The target was a bacterial DUF5615 domain-containing protein.

Target sequence: MIRFLVDAHLPFRLVRLLRERGYDALHTSELPRGNATKDSEINALSLREKRVVVSKDADFIQSLILRGEPYKLLLVSTGNISNQVLEALFLEQLDVLCELLNTYRYVELGRAEIVAHL

Starting minibinder sequence: MTKEERIEEMAIEFMKKHLFIIGGELLNYDQYVYKIKTGKLAHYKGFYYRTYNLLKKIFRIYLDQ

Predicted starting complex, target first:
């Protein structure tokens, strides 16, 4: 079953939604350094525990291509939408996203498109 | 070829391997580019070029190592 690590710039409610669906999910605010957790720490935890990193930060694409970290990336590129709209979109697409994440190391969720690669 | 031409080629070849799911429709790279060029996905044109430019940045770093 896919395991998640959700970046602090995304709503904590995404973690609750994932847990309600039976997924093992963490929010970076739950880590010892909380919102000060560095990307290197996120990548290390992702690799160690085989957690898909969920983030808006495109810098994770660079580390994935150049260094093979994190374990897998779900990039959220929806732009400026409300947390409520983001949460609804995430739930609507969750089954597709998880299916793609079984095969691909890089999946991107936009407002109207999903991209998978690696 | 020049370094810039090599970087552009690497970025495009990377993007050619993408799967695109738009409105429930599965598209390959050529179908996606066609819809952008013909205006059917015009509001996603910025997303395409953001990805292309990001990949060029990444592959420039790769080649400089």
């Amino acid at each position: 079953m896919i395991r998640f690590l959700v970046d602090a710039h995304l709503p904590f409610r995404l973690v609750r939604l994932l847990r309600e669906r039976g997924y093992d999910a963490l929010h970076t605010s739950e880590l010892p350094r909380g919102n000060a957790t560095k990307d290197s720490e996120i990548n290390a935890l992702s690799l160690r525990e085989k957690r898909v990193v969920v983030s808006k930060d495109a810098d994770f694409i660079q580390s994935l291509i150049l260094r093979g970290e994190p374990y897998k990336l779900l990039l959220v590129s929806t732009g400026n939408i409300s947390n409520q709209v983001l949460e609804a979109l995430f739930l609507e697409q969750l089954d597709v996203l998880c299916e793609l994440l079984n095969t691909y190391r890089y999946v991107e969720l936009g407002r109207a498109e999903i991209v998978a690669h690696l | 070829m020049t370094k810039e031409e090599r970087i552009e080629e690497m970025a495009i070849e990377f993007m050619k391997k993408h799967l695109f799911i738009i409105g429930g429709e599965l598209l390959n790279y050529d179908q996606y580019v066609y819809k952008i060029k013909t205006g059917k996905l015009a509001h996603y044109k910025g997303f395409y070029y953001r990805t292309y430019n990001l990949l060029k940045k990444i592959f420039r770093i790769y080649l400089d190592q």

All structures and binding effects were computed, not measured.

The first variant had alanine in place of binder Ile21, isoleucine in place of Tyr44 and valine in place of Ile58. Computed binding went down sharply. Ile21, in the binder's strand, had made a backbone hydrogen bond with target Ile114. In the binder's third helix, Tyr44 had rested on target Ala112 and Glu113, and Ile58 on target Ile61, Gln62, Ile65 and Leu66. Smaller side chains may have left gaps, but the variant could not be placed reliably, and the starting design remained the incumbent.

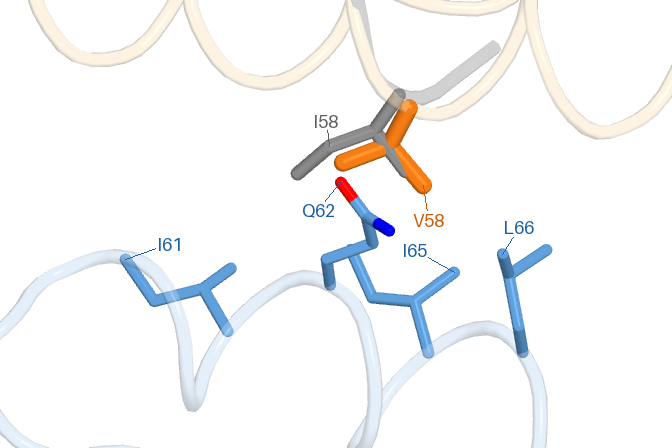
Valine (orange) in place of binder Ile58 (gray), with target Ile61, Gln62, Ile65 and Leu66 (blue). Throughout, dashed lines are the polar contacts of just the one model drawn; a bond that most other predictions lack is treated as absent in the text.

Alanine in place of binder Leu55, serine in place of Phe59 and phenylalanine in place of Ile61 were together predicted to be highly damaging. In the third helix, Leu55 and Phe59 had only grazed target Ile65, while binder Ile61 had lain against target Leu66. No dependable complex emerged to show which mutation mattered.

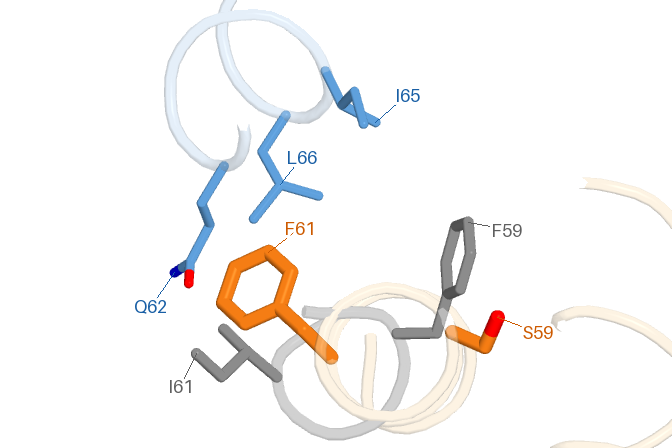
Phenylalanine in place of binder Ile61 and serine in place of Phe59, with target Gln62, Ile65 and Leu66.

Asparagine in place of binder Ile61, alone, was predicted to weaken binding. Packing against target Leu66 gave way to a glancing contact with target Gln62, and binder Lys17 lost contact with target His117. Asparagine was probably too short and polar to pack well against this target helix.

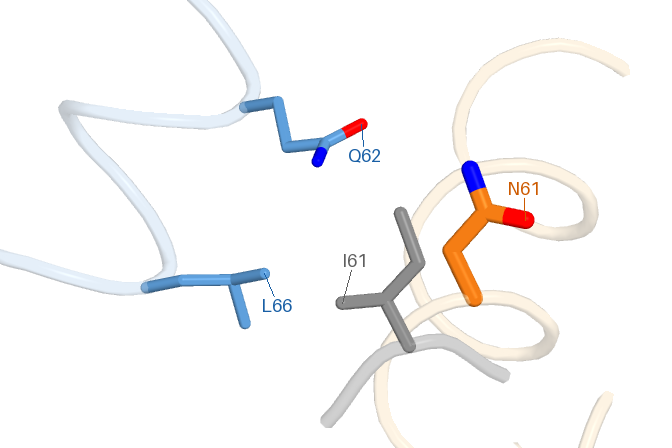
Asparagine in place of binder Ile61, with target Gln62 and Leu66.

With arginine in place of binder His18 and valine in place of Phe59, the predicted effect was strongly negative. His18, in the loop before the binder's strand, had leaned on target Val115 and His117, whereas Phe59 had scarcely reached target Ile65. The variant's binding mode was uncertain, leaving the loss unexplained.

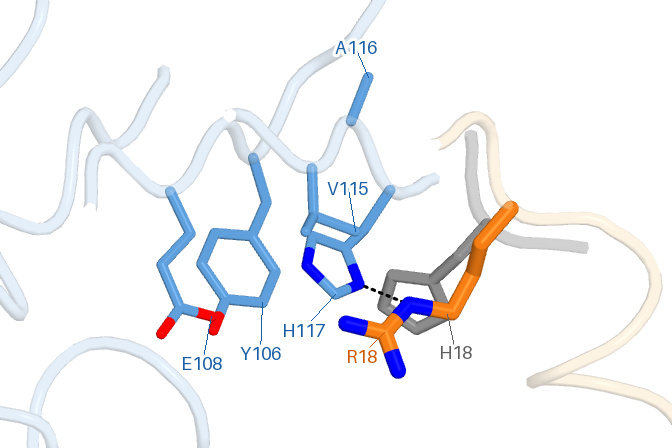
Arginine in place of binder His18, with target Tyr106, Glu108, Val115 and His117.

Another variant combined glutamine in place of binder His18, isoleucine in place of Gly23 and lysine in place of Arg50. Computed binding fell steeply. His18 had adjoined target Val115 and His117, Gly23 had brushed target Ala112, and Arg50 had lacked a lasting target contact. A branched residue may have strained the loop at Gly23, but no trustworthy structure was available to check this.

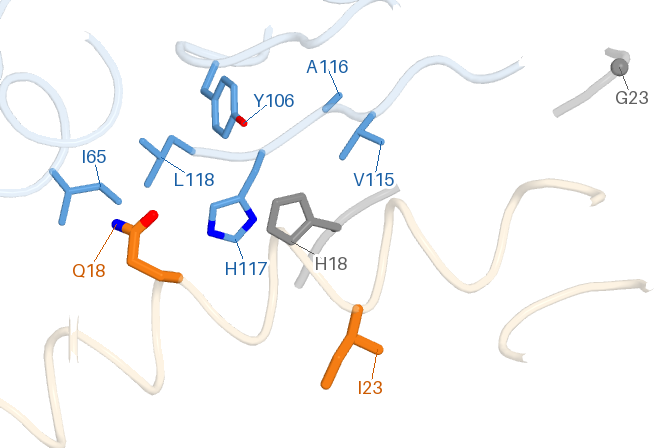
Glutamine in place of binder His18 and isoleucine in place of Gly23, overlaid on the incumbent's pose, with target Tyr106, Val115 and His117.

Methionine in place of binder Phe14 with leucine in place of Phe20 was predicted to be damaging. Phe14, in the first helix, had sat against target Ile65, His117 and Leu118, and Phe20, in the strand, against target Val115. Losing either aromatic ring could have reduced nonpolar packing, although the new side chains could not be located with confidence.

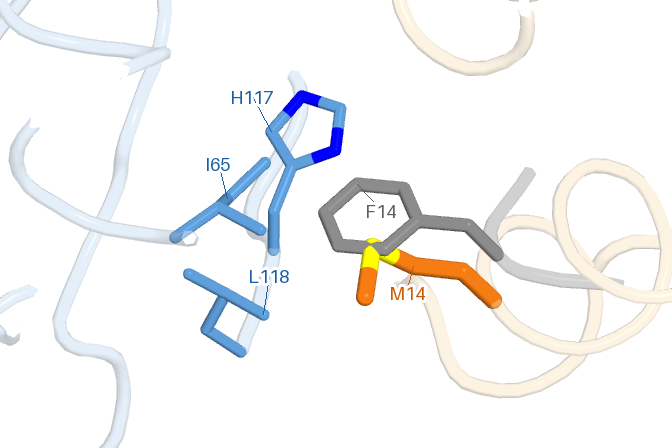
Methionine in place of binder Phe14, with target Ile65, His117 and Leu118.

Alanine in place of binder His18 was predicted to strengthen binding greatly, and this variant became the incumbent. Alanine kept the contact with target His117 but not that with Val115, and binder Lys17 also parted from target His117. The contacts therefore did not explain the gain. Histidine may have been too bulky here, or costly to bury, whereas a methyl group fitted easily.

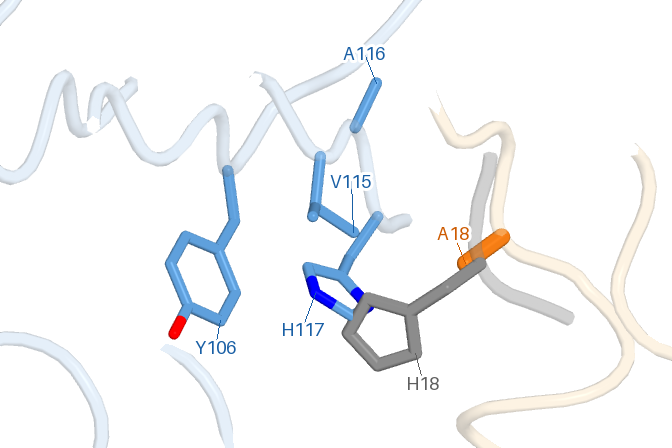
Alanine in place of binder His18, with target Tyr106, Val115, Ala116 and His117.

On the Ala18 background, lysine in place of binder Tyr32 and histidine in place of Phe47 had a large negative predicted effect. Tyr32, in the second helix, had made no consistent target contact, but Phe47, in the third, had covered target Glu108, Glu113 and Val115. A more polar ring may have suited this sheet surface poorly. Without a credible complex, an effect of Lys32 on the binder's fold also remained possible.

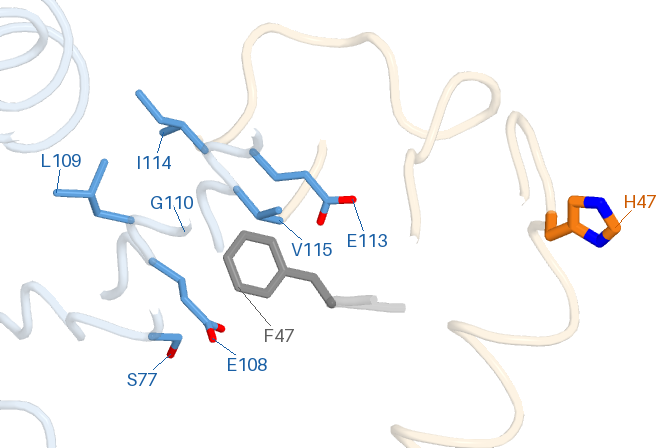
Histidine in place of binder Phe47, overlaid on the incumbent's pose, with target Glu108, Glu113 and Val115.

Arginine in place of binder Leu54 and lysine in place of Ile61 were predicted to be tolerated, with no clear gain, so the incumbent stayed. Arg54 preserved leucine's contact with target Ile61 and also reached target Ala58. Lys61 traded packing on target Leu66 for packing and a hydrogen bond with target Gln62. The long aliphatic stems of both residues plausibly stood in for the hydrophobic side chains.

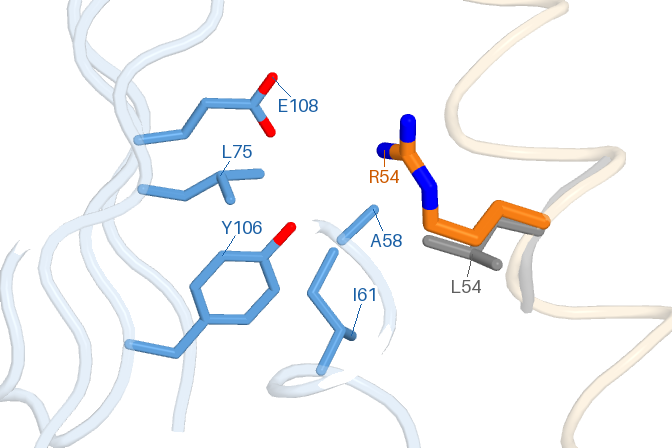
Arginine in place of binder Leu54, with target Ala58, Ile61 and Glu108.

With valine in place of binder Leu19 and tyrosine in place of Phe20, computed binding went up, and both strand mutations were carried forward. Val19 retained the backbone hydrogen bond to target Ala116 but lost leucine's contact with target Tyr104. Tyr20 lay on target Val115 as phenylalanine had, while adding a polar hydroxyl. Nothing in these contacts accounted for the improvement or singled out either mutation.

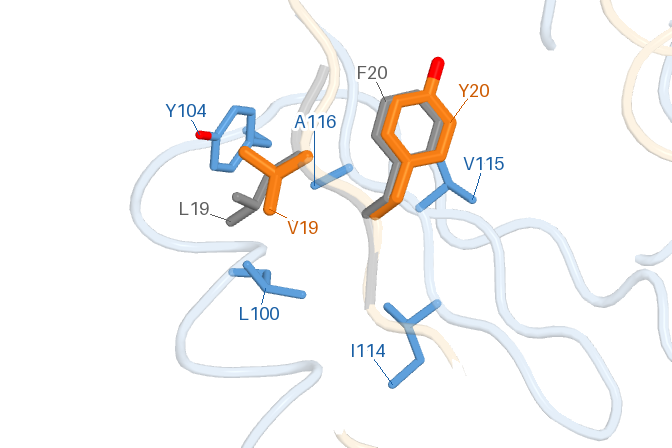
Valine in place of binder Leu19 and tyrosine in place of Phe20, with target Tyr104, Val115 and Ala116.

Phenylalanine in place of both Tyr20 and Leu54 of the binder was predicted to weaken binding. Residue 20 still met target Val115, and Phe54 added target Ala58 to the existing contact with target Ile61. The result was consistent with a preference for tyrosine at position 20, although that mutation was not isolated.

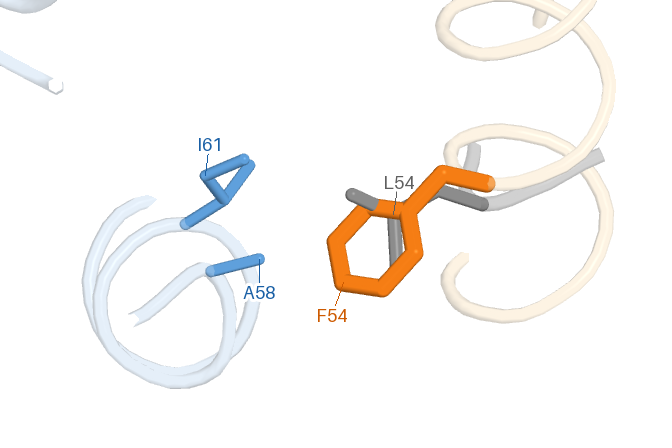
Phenylalanine in place of binder Leu54, with target Ala58 and Ile61.

Phenylalanine in place of binder Ile61, now alone, left computed binding essentially unchanged and was not retained. The ring maintained the contact with target Leu66 and extended to target Gln62. This suggested that the second variant had suffered mainly from Ala55 or Ser59, though its background was different.

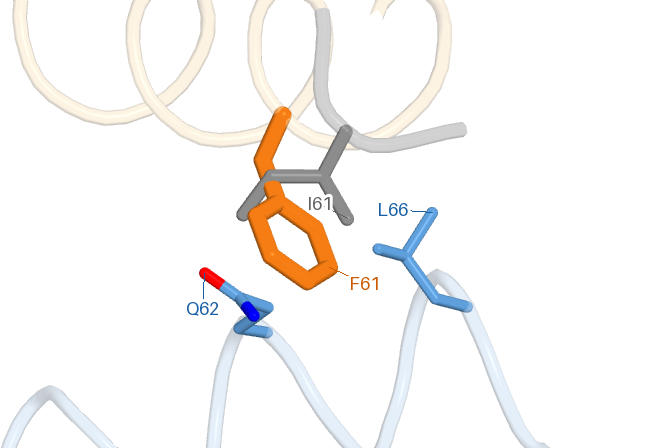
Phenylalanine in place of binder Ile61, with target Gln62 and Leu66.

Valine in place of binder Ala18, isoleucine in place of Leu54 and phenylalanine in place of Ile58 sent computed binding far down. Ala18 had touched target His117, Leu54 had met target Ile61, and Ile58 had nestled among target Ile61, Gln62, Ile65 and Leu66. Crowding at binder position 18 or 58 was plausible, but the variant had no well-defined placement in which to see it.

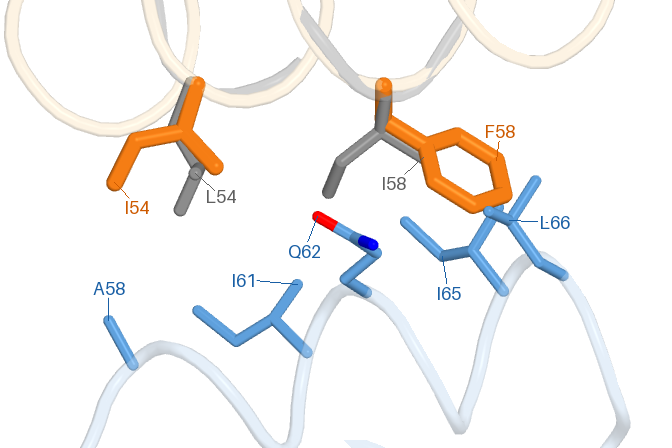
Phenylalanine in place of binder Ile58 and isoleucine in place of Leu54, overlaid on the incumbent's pose, with target Ile61, Gln62, Ile65 and Leu66.

For leucine in place of binder Val19, glutamine in place of Tyr44 and aspartate in place of Tyr49, the predicted effect was positive, and all three entered the incumbent. Gln44 packed against target Glu113, as tyrosine had, and added a hydrogen bond to it. Leu19 kept the backbone bond to target Ala116, and residue 49 had no persistent target contact before or after. An amide is a good donor for a carboxylate, so Gln44 may have contributed, but its share could not be separated.

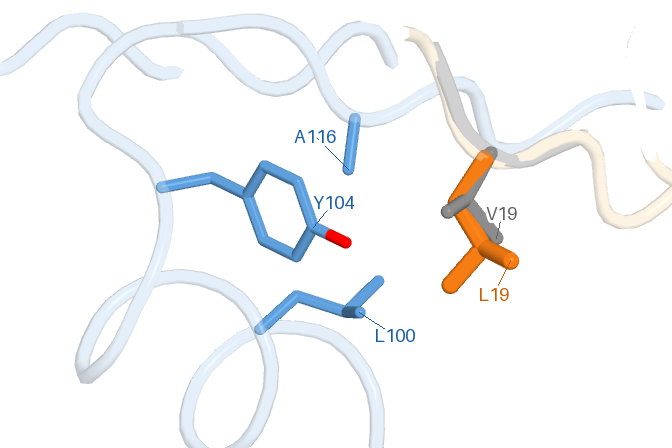
Leucine in place of binder Val19, with target Leu100, Tyr104 and Ala116.

Leucine in place of binder Ile21 with phenylalanine in place of Leu54 had a neutral predicted effect, leaving the incumbent in place. Leu21 preserved both the backbone bond and the packing with target Ile114, and Phe54 again reached target Ala58 as well as Ile61. Binder Gly23 lost a backbone hydrogen bond to target Ala112. The tolerance of Phe54 here pointed to the removal of Tyr20 as the likelier cause of the loss when those two mutations were paired.

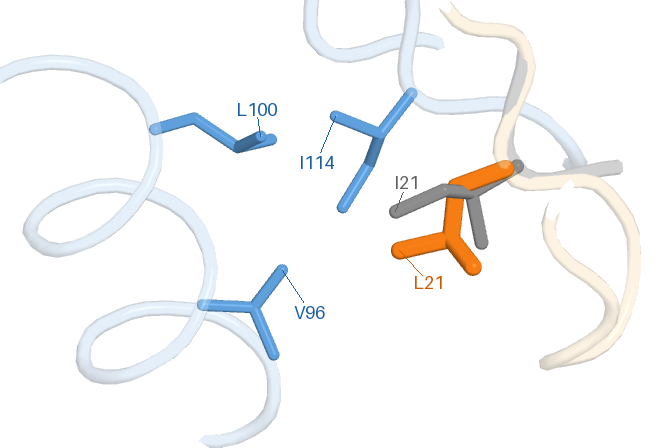
Leucine in place of binder Ile21, with target Val96, Leu100 and Ile114.

Isoleucine in place of binder Ala18, tyrosine in place of Leu19 and histidine in place of Phe59 were predicted to be severely damaging. In the incumbent, Ala18 contacted target His117, Leu19 paired with the backbone of target Ala116, and Phe59 rested on target Ile65. Extra bulk near the strand or polarity beside target Ile65 could have been responsible, but the modelled complex was too uncertain to tell.

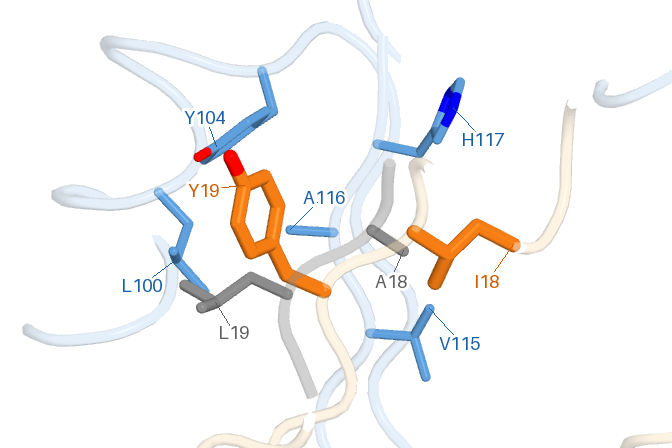
Tyrosine in place of binder Leu19 and isoleucine in place of Ala18, with target Tyr104, Ala116 and His117.

The best design overall had alanine in place of His18, tyrosine in place of Phe20, glutamine in place of Tyr44 and aspartate in place of Tyr49, with position 19 back at leucine. Its interface was modelled with confidence, and its computed binding was far above that of the start.

Final sequence: MTKEERIEEMAIEFMKKALYIIGGELLNYDQYVYKIKTGKLAHQKGFYDRTYNLLKKIFRIYLDQ

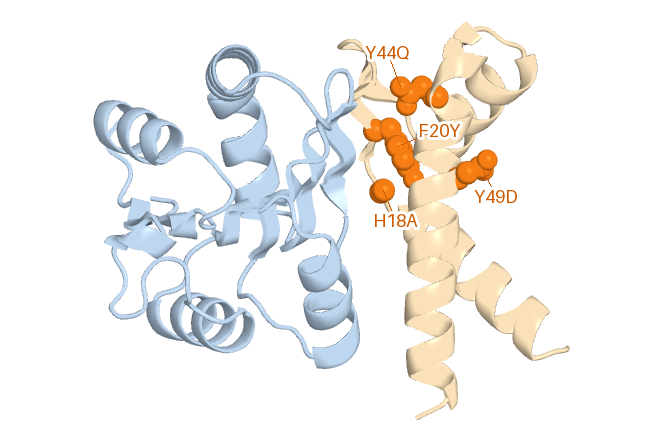
The final complex, with the target in pale blue, the binder in pale orange and side chains that differ from the start as orange spheres.

The predictions favored a binder that paired a strand with the target's sheet and laid a helix against the neighboring target helix. Binder Leu19, Ile21 and Gly23 supplied backbone hydrogen bonds to target Ala116, Ile114 and Ala112, respectively. The clearest preference was for a small residue, alanine, at binder position 18 beside target His117. Evidence from combined mutations supported aromatic rings at binder positions 14, 20 and 47, probably tyrosine at 20, over the surface around target Val115 and His117. It also suggested a hydrogen-bond donor such as glutamine at position 44, facing target Glu113.

Against target Ile61, Ile65 and Leu66, the predictions favored a largely hydrophobic face centered on binder Ile58 and flanked by Leu54, Phe59, Ile61 and Tyr62. Binder positions 54 and 61 could accommodate aromatic or long basic residues without a predicted gain, but asparagine at 61 was disfavored. Other changes to avoid, each seen only alongside further mutations, were larger replacements at 18, a smaller or larger side chain at 58, and the loss of Gly23 or of phenylalanine at 14, 47 or 59.